Side-chain replacements in a minibinder against Sphingomonadales TonB

The site on the target, the energy transducer TonB from Sphingomonadales, mixed charged, polar and aliphatic side chains across strand, loop and helix. A binder covering such a surface had to bury nonpolar groups while compensating any polar group that it cut off from water. All structures and binding outcomes described here came from computational prediction, and none was measured.

Target sequence: MSSALELYRAALWRQIDAHRPRGVTMRGTAMIRFRLSPDGALIEATVSRTSGLIQLDKIALRSVRQAAPFPQAPAGIADTQLTFEIPINFR

Starting binder sequence: SIEEEIFSLLGSDPGERAEARKAIRSGNVEKLREMVRELTDGYTPELQQEFLRKLDEIVRKYQ

A model of the two together, with the target as the first chain:
């Protein structure tokens, strides 16, 4: 049953979304891969798929970094499951 | 123009555009490569190399 991890991922996404800067006029999607410790600390984050615009990719990466730290991971989740890849959409 | 293509690659930050324009006008290709490397810090190595390759292609096109 992966519903705890799915709910956790949704919480991560909401927190990242809350930290997206307002007024970004560029449009596109960057994929950000990031890894968390069990206590929610951000261990690393990278751009794994470019939006095609370096500036937009960096805004996406900054949004993930500025959203840290995240909530504690659910009990029973192995550290190897704490790597996420999330699209950051600008529309 | 070479400026338009390089600006499209780098983005819209005025300070970065001014630095790029200076490097373009002085033929300082290494400075341009340095800028791309710095801006793509935090990318996968494959993506960073792709952007460097695109820069080199633009520079070669206008030589």
């Amino acid at each position: 049953m992966s519903s705890a991890l799915e709910l956790y991922r949704a919480a991560l996404w909401r927190q990242i979304d809350a930290h997206r800067p307002r007024g970004v006029t560029m449009r596109g999607t960057a994929m950000i891969r990031f890894r968390l410790s069990p206590d929610g600390a951000l261990i690393e984050a990278t751009v794994s798929r470019t939006s095609g615009l370096i500036q937009l990719d960096k805004i996406a990466l900054r949004s993930v970094r500025q959203a840290a730290p995240f909530p504690q991971a659910p009990a029973g989740i192995a550290d190897t499951q704490l790597t996420f890849e999330i699209p950051i959409n600008f529309r | 123009s070479i400026e338009e293509e390089i600006f499209s690659l780098l983005g819209s930050d005025p300070g970065e555009r001014a630095e790029a324009r200076k490097a373009i006008r002085s033929g300082n290709v290494e400075k341009l490569r340095e800028m791309v490397r710095e801006l793509t810090d935090g990318y996968t190595p494959e993506l960073q190399q792709e952007f460097l390759r695109k820069l080199d292609e633009i520079v070669r096109k206008y030589q």

The starting binder, a 63-residue minibinder, could not be placed reliably on the target. Each candidate was made from the best design so far, termed the parent, and compared with it. Residues belong to the binder unless marked as the target's.

1. D13->E was expected to leave binding about as it was. The replacement lengthened an acidic loop side chain by one methylene. Neither version had a dependable position on the target, so no contacts could be compared, and the starting design remained the parent.

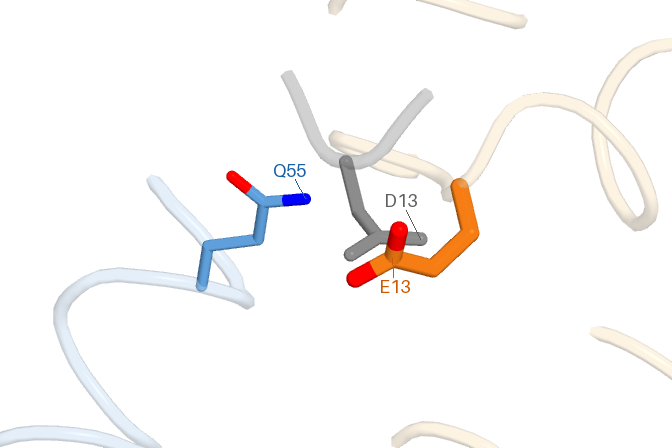
D13->E is shown near target Q55, with the old side chain gray, the new one orange and target residues blue, as in all close-ups. Each close-up shows one of several predicted models, with close polar atoms joined by dashes; the discussion ignores those that don't recur across predictions.

2. Under L39->K, predicted binding was essentially unaffected. A charged side chain took the place of an aliphatic one in helix 3, but the binder's placement stayed uncertain. The lysine was not kept.

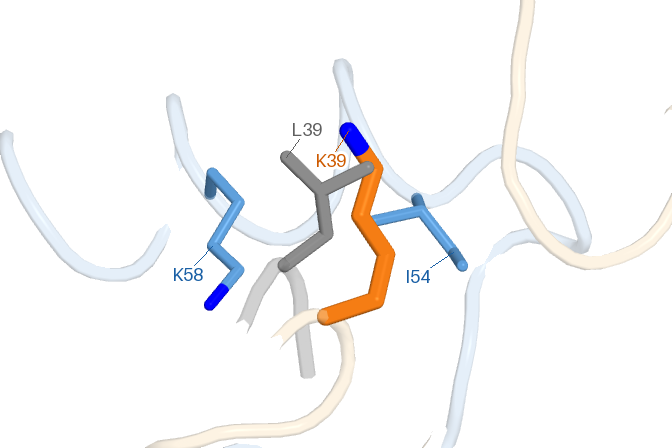
L39->K is shown with target I54 and K58.

3. With T44->D in place, predicted binding was stronger than for the parent. The binder now adopted a defined pose, in which this loop residue formed a salt bridge with target R33, hydrogen-bonded to target T46 and rested against target S48. Its backbone also paired with that of target V47. A carboxylate able to meet both an arginine and a hydroxyl probably helped to fix the loop along the target strand. This candidate became the parent.

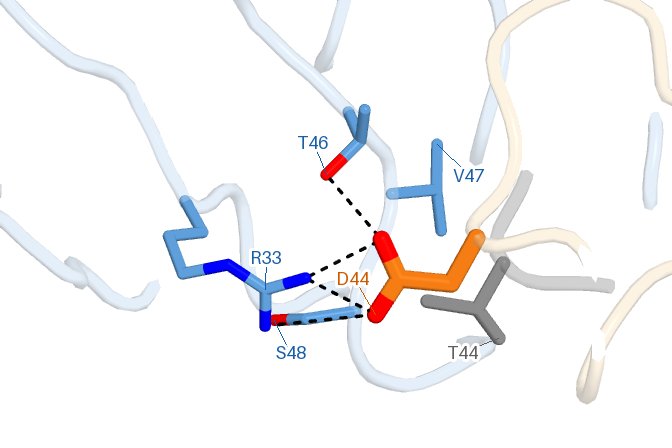
T44->D is shown with target R33, T46, V47 and S48.

4. S8->D was expected to make little difference to binding. The serine in helix 1 had only grazed target G52, and the aspartate made no persistent contact. The added charge apparently found no partner, and the parent was retained.

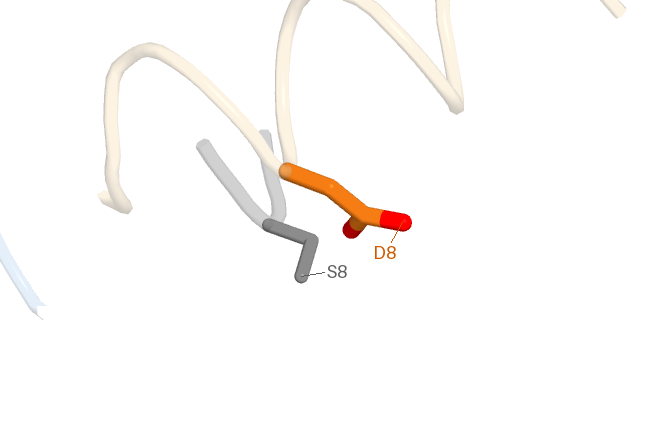
S8->D is shown, with no target residue close enough to be drawn.

5. Under G42->D, predicted binding was better. The glycine had offered only a backbone hydrogen bond to target V47. Aspartate kept that bond, formed salt bridges with target K58 and R65, and lay against target L61, while L47 gained contact with target S48. The acid plausibly suited this position because it reached the basic face of the target helix without undoing the strand pairing. D42 was carried forward.

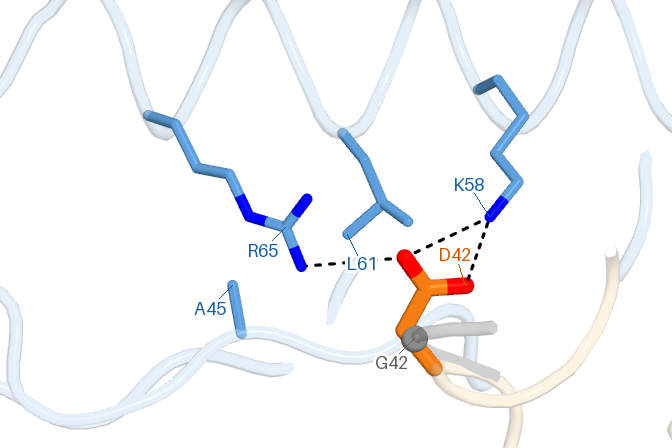
G42->D is shown with target A45, K58, L61 and R65.

6. With Y43->R in place, predicted binding was far weaker than for the parent. The tyrosine, between the loop's aspartates, had lain against target V47 and D57 and hydrogen-bonded to the latter. With arginine, the binder no longer had a reliable pose. Although arginine could in principle pair with target D57, it apparently could not stand in for a flat ring bearing a hydroxyl. Y43 was kept.

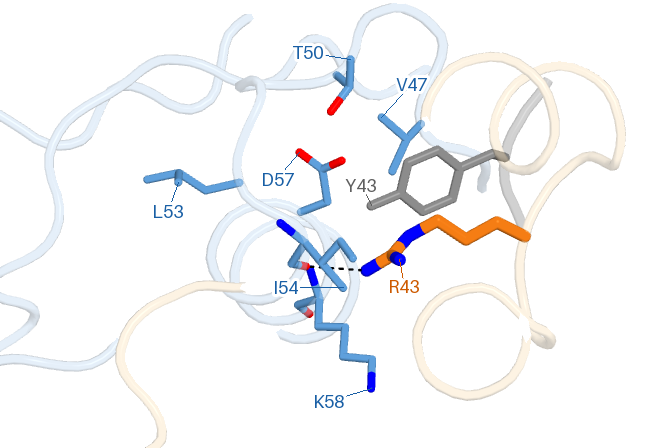
Y43->R is shown with target V47, T50, L53, I54, D57 and K58.

7. L9->M/D42->V was expected to weaken binding. In the parent, L9 had brushed target I54, and D42 had engaged target V47, K58, L61 and R65. The candidate could not be positioned with confidence. Valine removed the charge and introduced a β-branch that might have strained the loop, but this candidate alone could not separate the effects of the replacements. It was discarded.

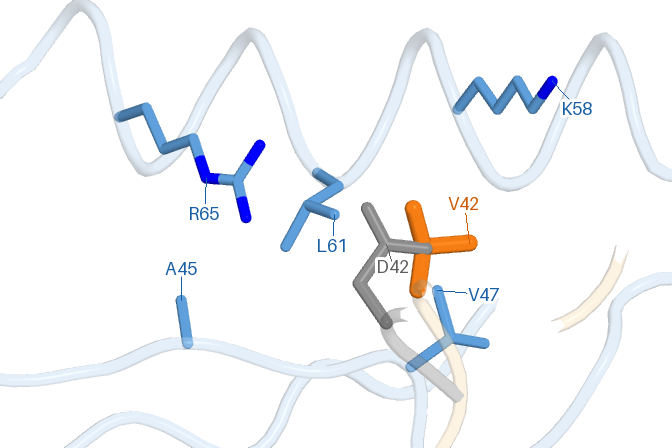
D42->V is shown with target A45, V47, K58, L61 and R65.

8. Under L10->Y/F51->H, predicted binding was worse. Position 10 exchanged a marginal contact with target I54 for an equally marginal one with target Q55. In helix 4, histidine lay against target T50 and I54, as phenylalanine had. A more polar ring may have been unwelcome there, although either replacement could have been responsible. Neither was kept.

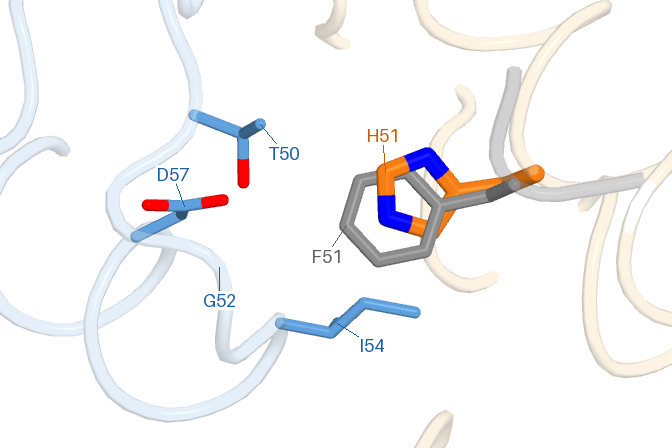
F51->H is shown with target T50, G52, I54 and D57.

9. With F51->R in place, predicted binding was far weaker than for the parent. The phenyl ring had adjoined target T50 and I54, whereas the arginine candidate had no settled pose. A charged group was probably costly to bury in these largely nonpolar surroundings. The parent was unchanged.

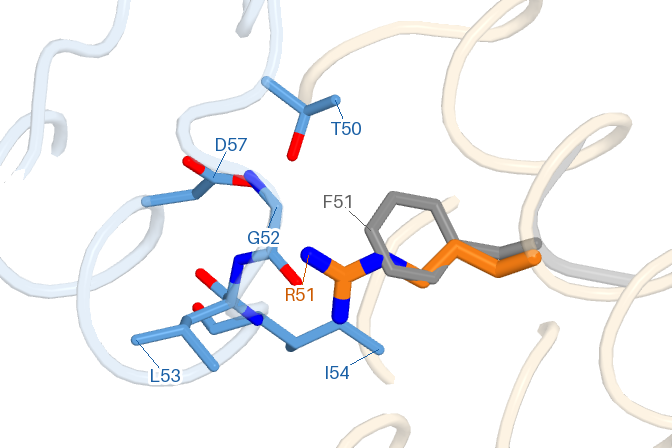
F51->R is shown on the parent's pose, with target T50, G52, L53, I54 and D57.

10. L47->D was expected to weaken binding greatly. This helix 4 leucine had covered target V47, S48 and R49, and with aspartate the binder's placement became uncertain. The nearby arginine did not make an acid suitable, which suggested that the position needed nonpolar bulk against the strand. L47 was kept.

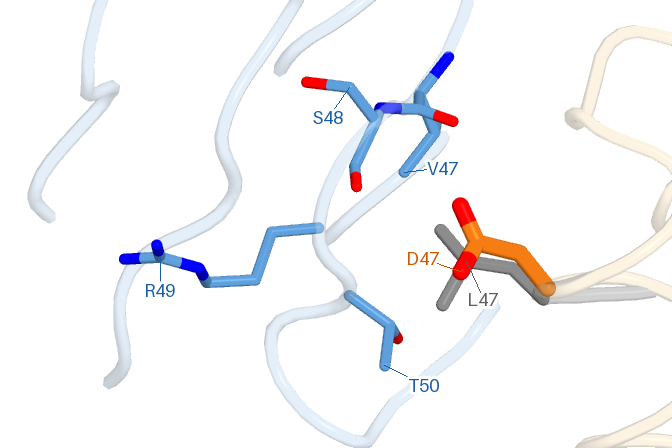
L47->D is shown on the parent's pose, with target V47, S48, R49 and T50.

11. Under D42->A/D44->F, predicted binding was about the same. Both positions kept their backbone hydrogen bonds to target V47 but gave up their salt bridges. A42 also lost contact with target L61, while F44 spread over target R33, T46 and S48. L39 left target I54 and traded its hydrogen bond to target K58 for packing against that residue. The loop's charges were therefore not indispensable, perhaps because the ring's broad contact offset their loss. The aspartates were retained.

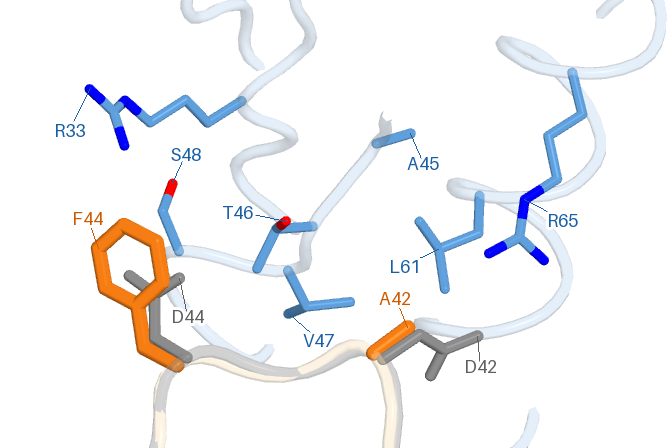
D42->A/D44->F is shown with target R33, A45, T46, V47, S48, L61 and R65.

12. With L9->M in place, predicted binding was far stronger than for the parent. Leucine had only skimmed target I54, whereas M9 formed a backbone-to-backbone hydrogen bond with it, and L10 gained one with target Q55. Because the new bonds involved the main chain, the flexible, unbranched methionine probably acted by letting the end of helix 1 settle closer. The result also implicated D42->V in the decline of candidate 7. This candidate became the parent.

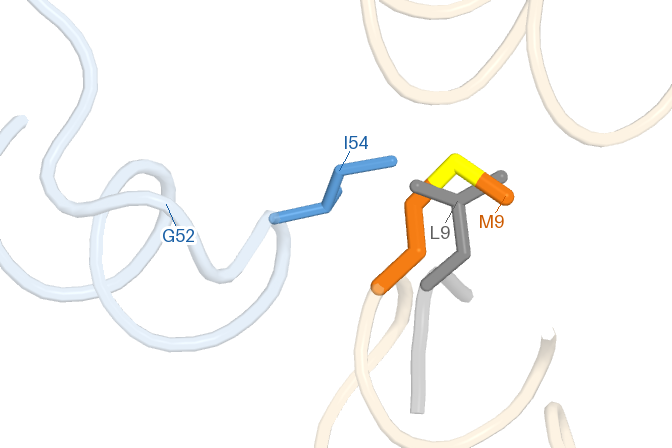
L9->M is shown with target G52 and I54.

13. F51->Y was expected to weaken binding markedly. Tyrosine preserved the contacts with target T50 and I54 and added a hydrogen bond to target T50, so the contacts alone did not explain the result. The hydroxyl may have crowded the site or cost more to desolvate than its bond returned, consistent with the poor showing of other polar groups here. It was not adopted.

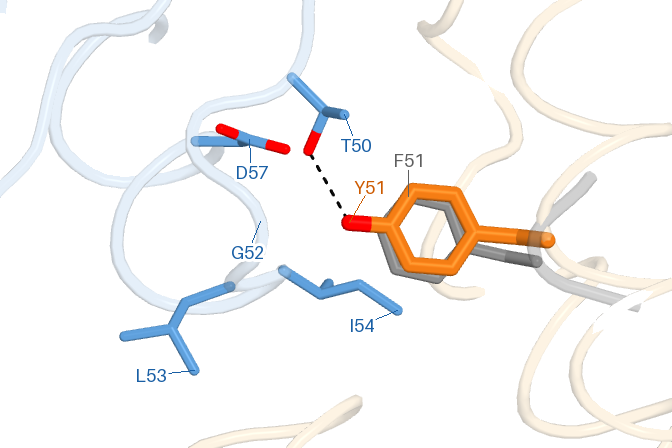
F51->Y is shown with target T50, G52, L53, I54 and D57.

14. Under D13->E, predicted binding was far worse. In the parent, D13 took part in a backbone hydrogen bond with target Q55, while glutamate made no lasting contact. Since the charge was conserved, the shorter side chain may have mattered for the shape of the loop. The same replacement had been neutral in candidate 1, when there was no defined interface to disturb. D13 was kept.

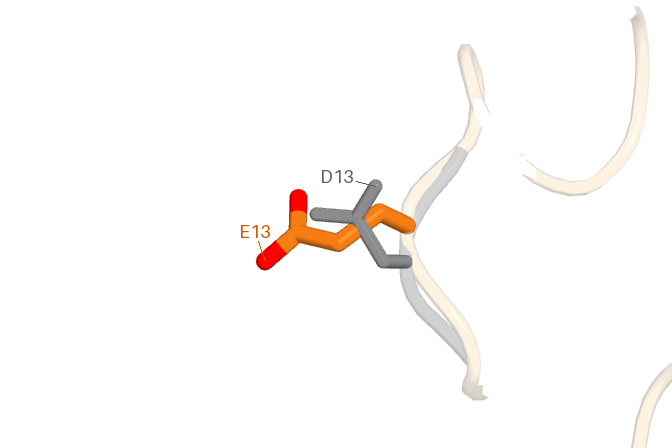
D13->E is shown with the parent laid onto the candidate's pose and no target residue close enough to be drawn.

15. With F7->L in place, predicted binding was far weaker than for the parent. Neither side chain made sustained contact with the target, so the interface offered no direct explanation. The larger ring may have supported the binder's own packing around helix 1. F7 was retained.

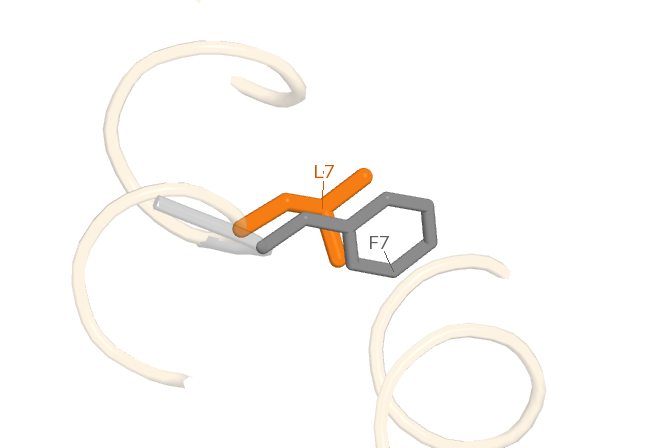
F7->L is shown, with no target residue near enough to be drawn.

16. S8->G/G15->A was expected to improve binding. Position 8 lightly touched target G52 and L53 both before and after, and position 15 made no regular contact in either form, leaving the gain unexplained by contacts. Glycine might have eased the approach of helix 1, or alanine might have stabilized helix 2, but neither was tested alone. Both were carried forward.

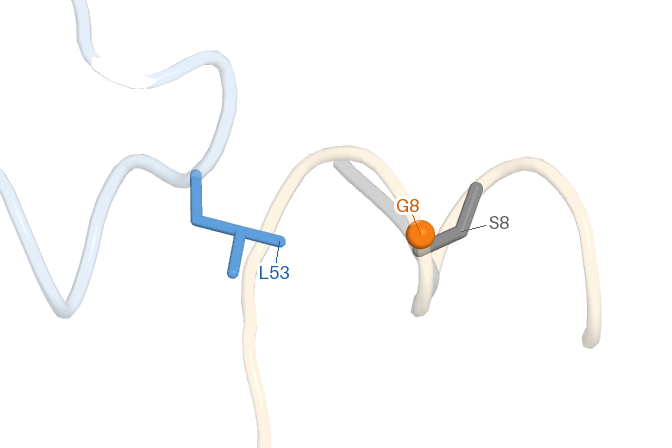
S8->G is shown with target L53.

17. Under D13->R, predicted binding was far worse. The backbone hydrogen bond between position 13 and target Q55 disappeared, as did the one between L10 and target Q55. Together with the glutamate result, this suggested that longer side chains of either charge disturbed the loop. The parent was retained.

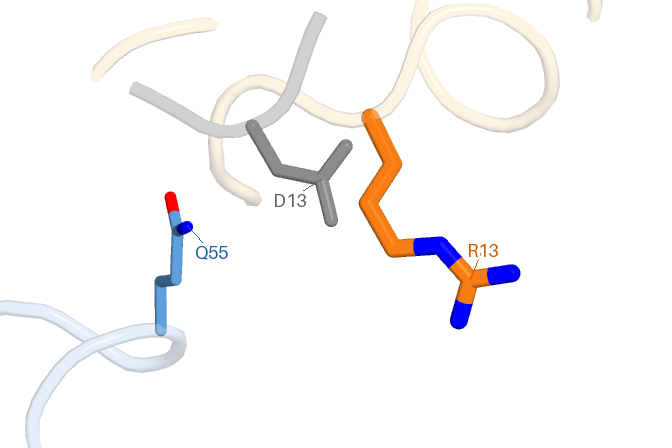
D13->R is shown with target Q55.

18. With D44->T in place, predicted binding was weaker than for the parent. The original threonine kept the backbone pairing with target V47 and the contact with target S48, but lost the salt bridge to target R33 and the hydrogen bond to target T46. Both aspartate and phenylalanine had reached those residues, and the failure to engage them was the likely cost. D44 was kept.

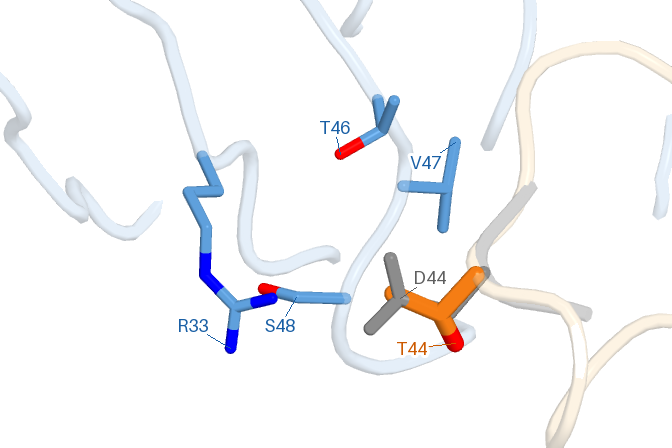
D44->T is shown with target R33, T46, V47 and S48.

19. F51->L was expected to improve binding. The ring's contacts with target T50 and I54 were lost, and leucine made no consistent ones of its own, so added contact could not account for the gain. A smaller, still nonpolar side chain may have relieved crowding, a reading compatible with the histidine, arginine and tyrosine candidates. The leucine was adopted.

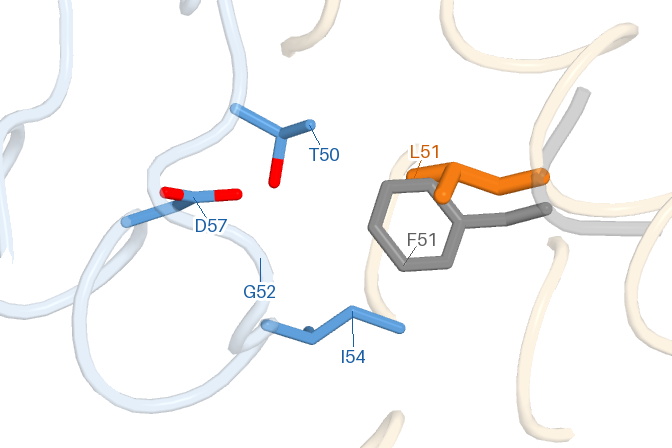
F51->L is shown with target T50, G52, I54 and D57.

Candidate 19 was the best design overall. It carried S8->G/L9->M/G15->A/G42->D/T44->D/F51->L, had a confidently modelled interface and was predicted to bind far better than the starting design.

Final binder sequence: SIEEEIFGMLGSDPAERAEARKAIRSGNVEKLREMVRELTDDYDPELQQELLRKLDEIVRKYQ

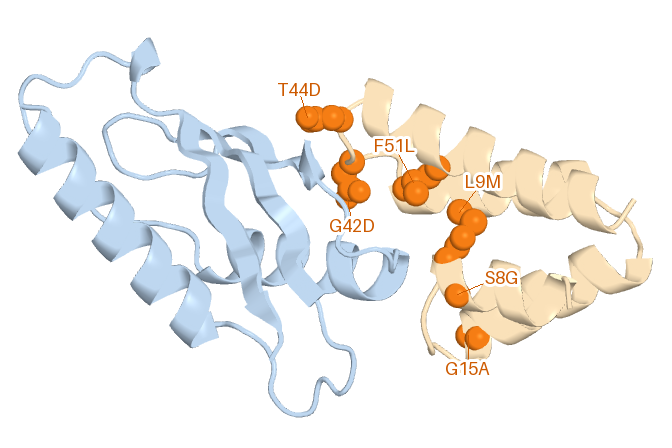
The final complex is shown with the target pale blue, the binder pale orange and side chains that differ from the start as orange spheres.

The predictions favored a binder whose loop paired with the target strand through backbone hydrogen bonds from positions 42 and 44 to target V47. Aspartate suited both positions, meeting target K58 and R65 from 42 and target R33 and T46 from 44, although alanine and phenylalanine together served about as well. Beside them, the models preferred tyrosine at 43, against target V47 and D57, and nonpolar leucine at 47, over target V47, S48 and R49.

Target I54 and Q55 formed the other anchor. M9 and L10 bonded to their backbone, S12 and D13 hydrogen-bonded to target Q55, and L39 and T40 lay against target I54. Here the predictions favored methionine at 9 and the short aspartate at 13, along with phenylalanine at 7 and leucine at 51, neither of which steadily touched the target. They disfavored arginine at 43, an acid at 47, threonine at 44, longer charged residues at 13, polar or charged groups at 51 and, by inference, valine at 42.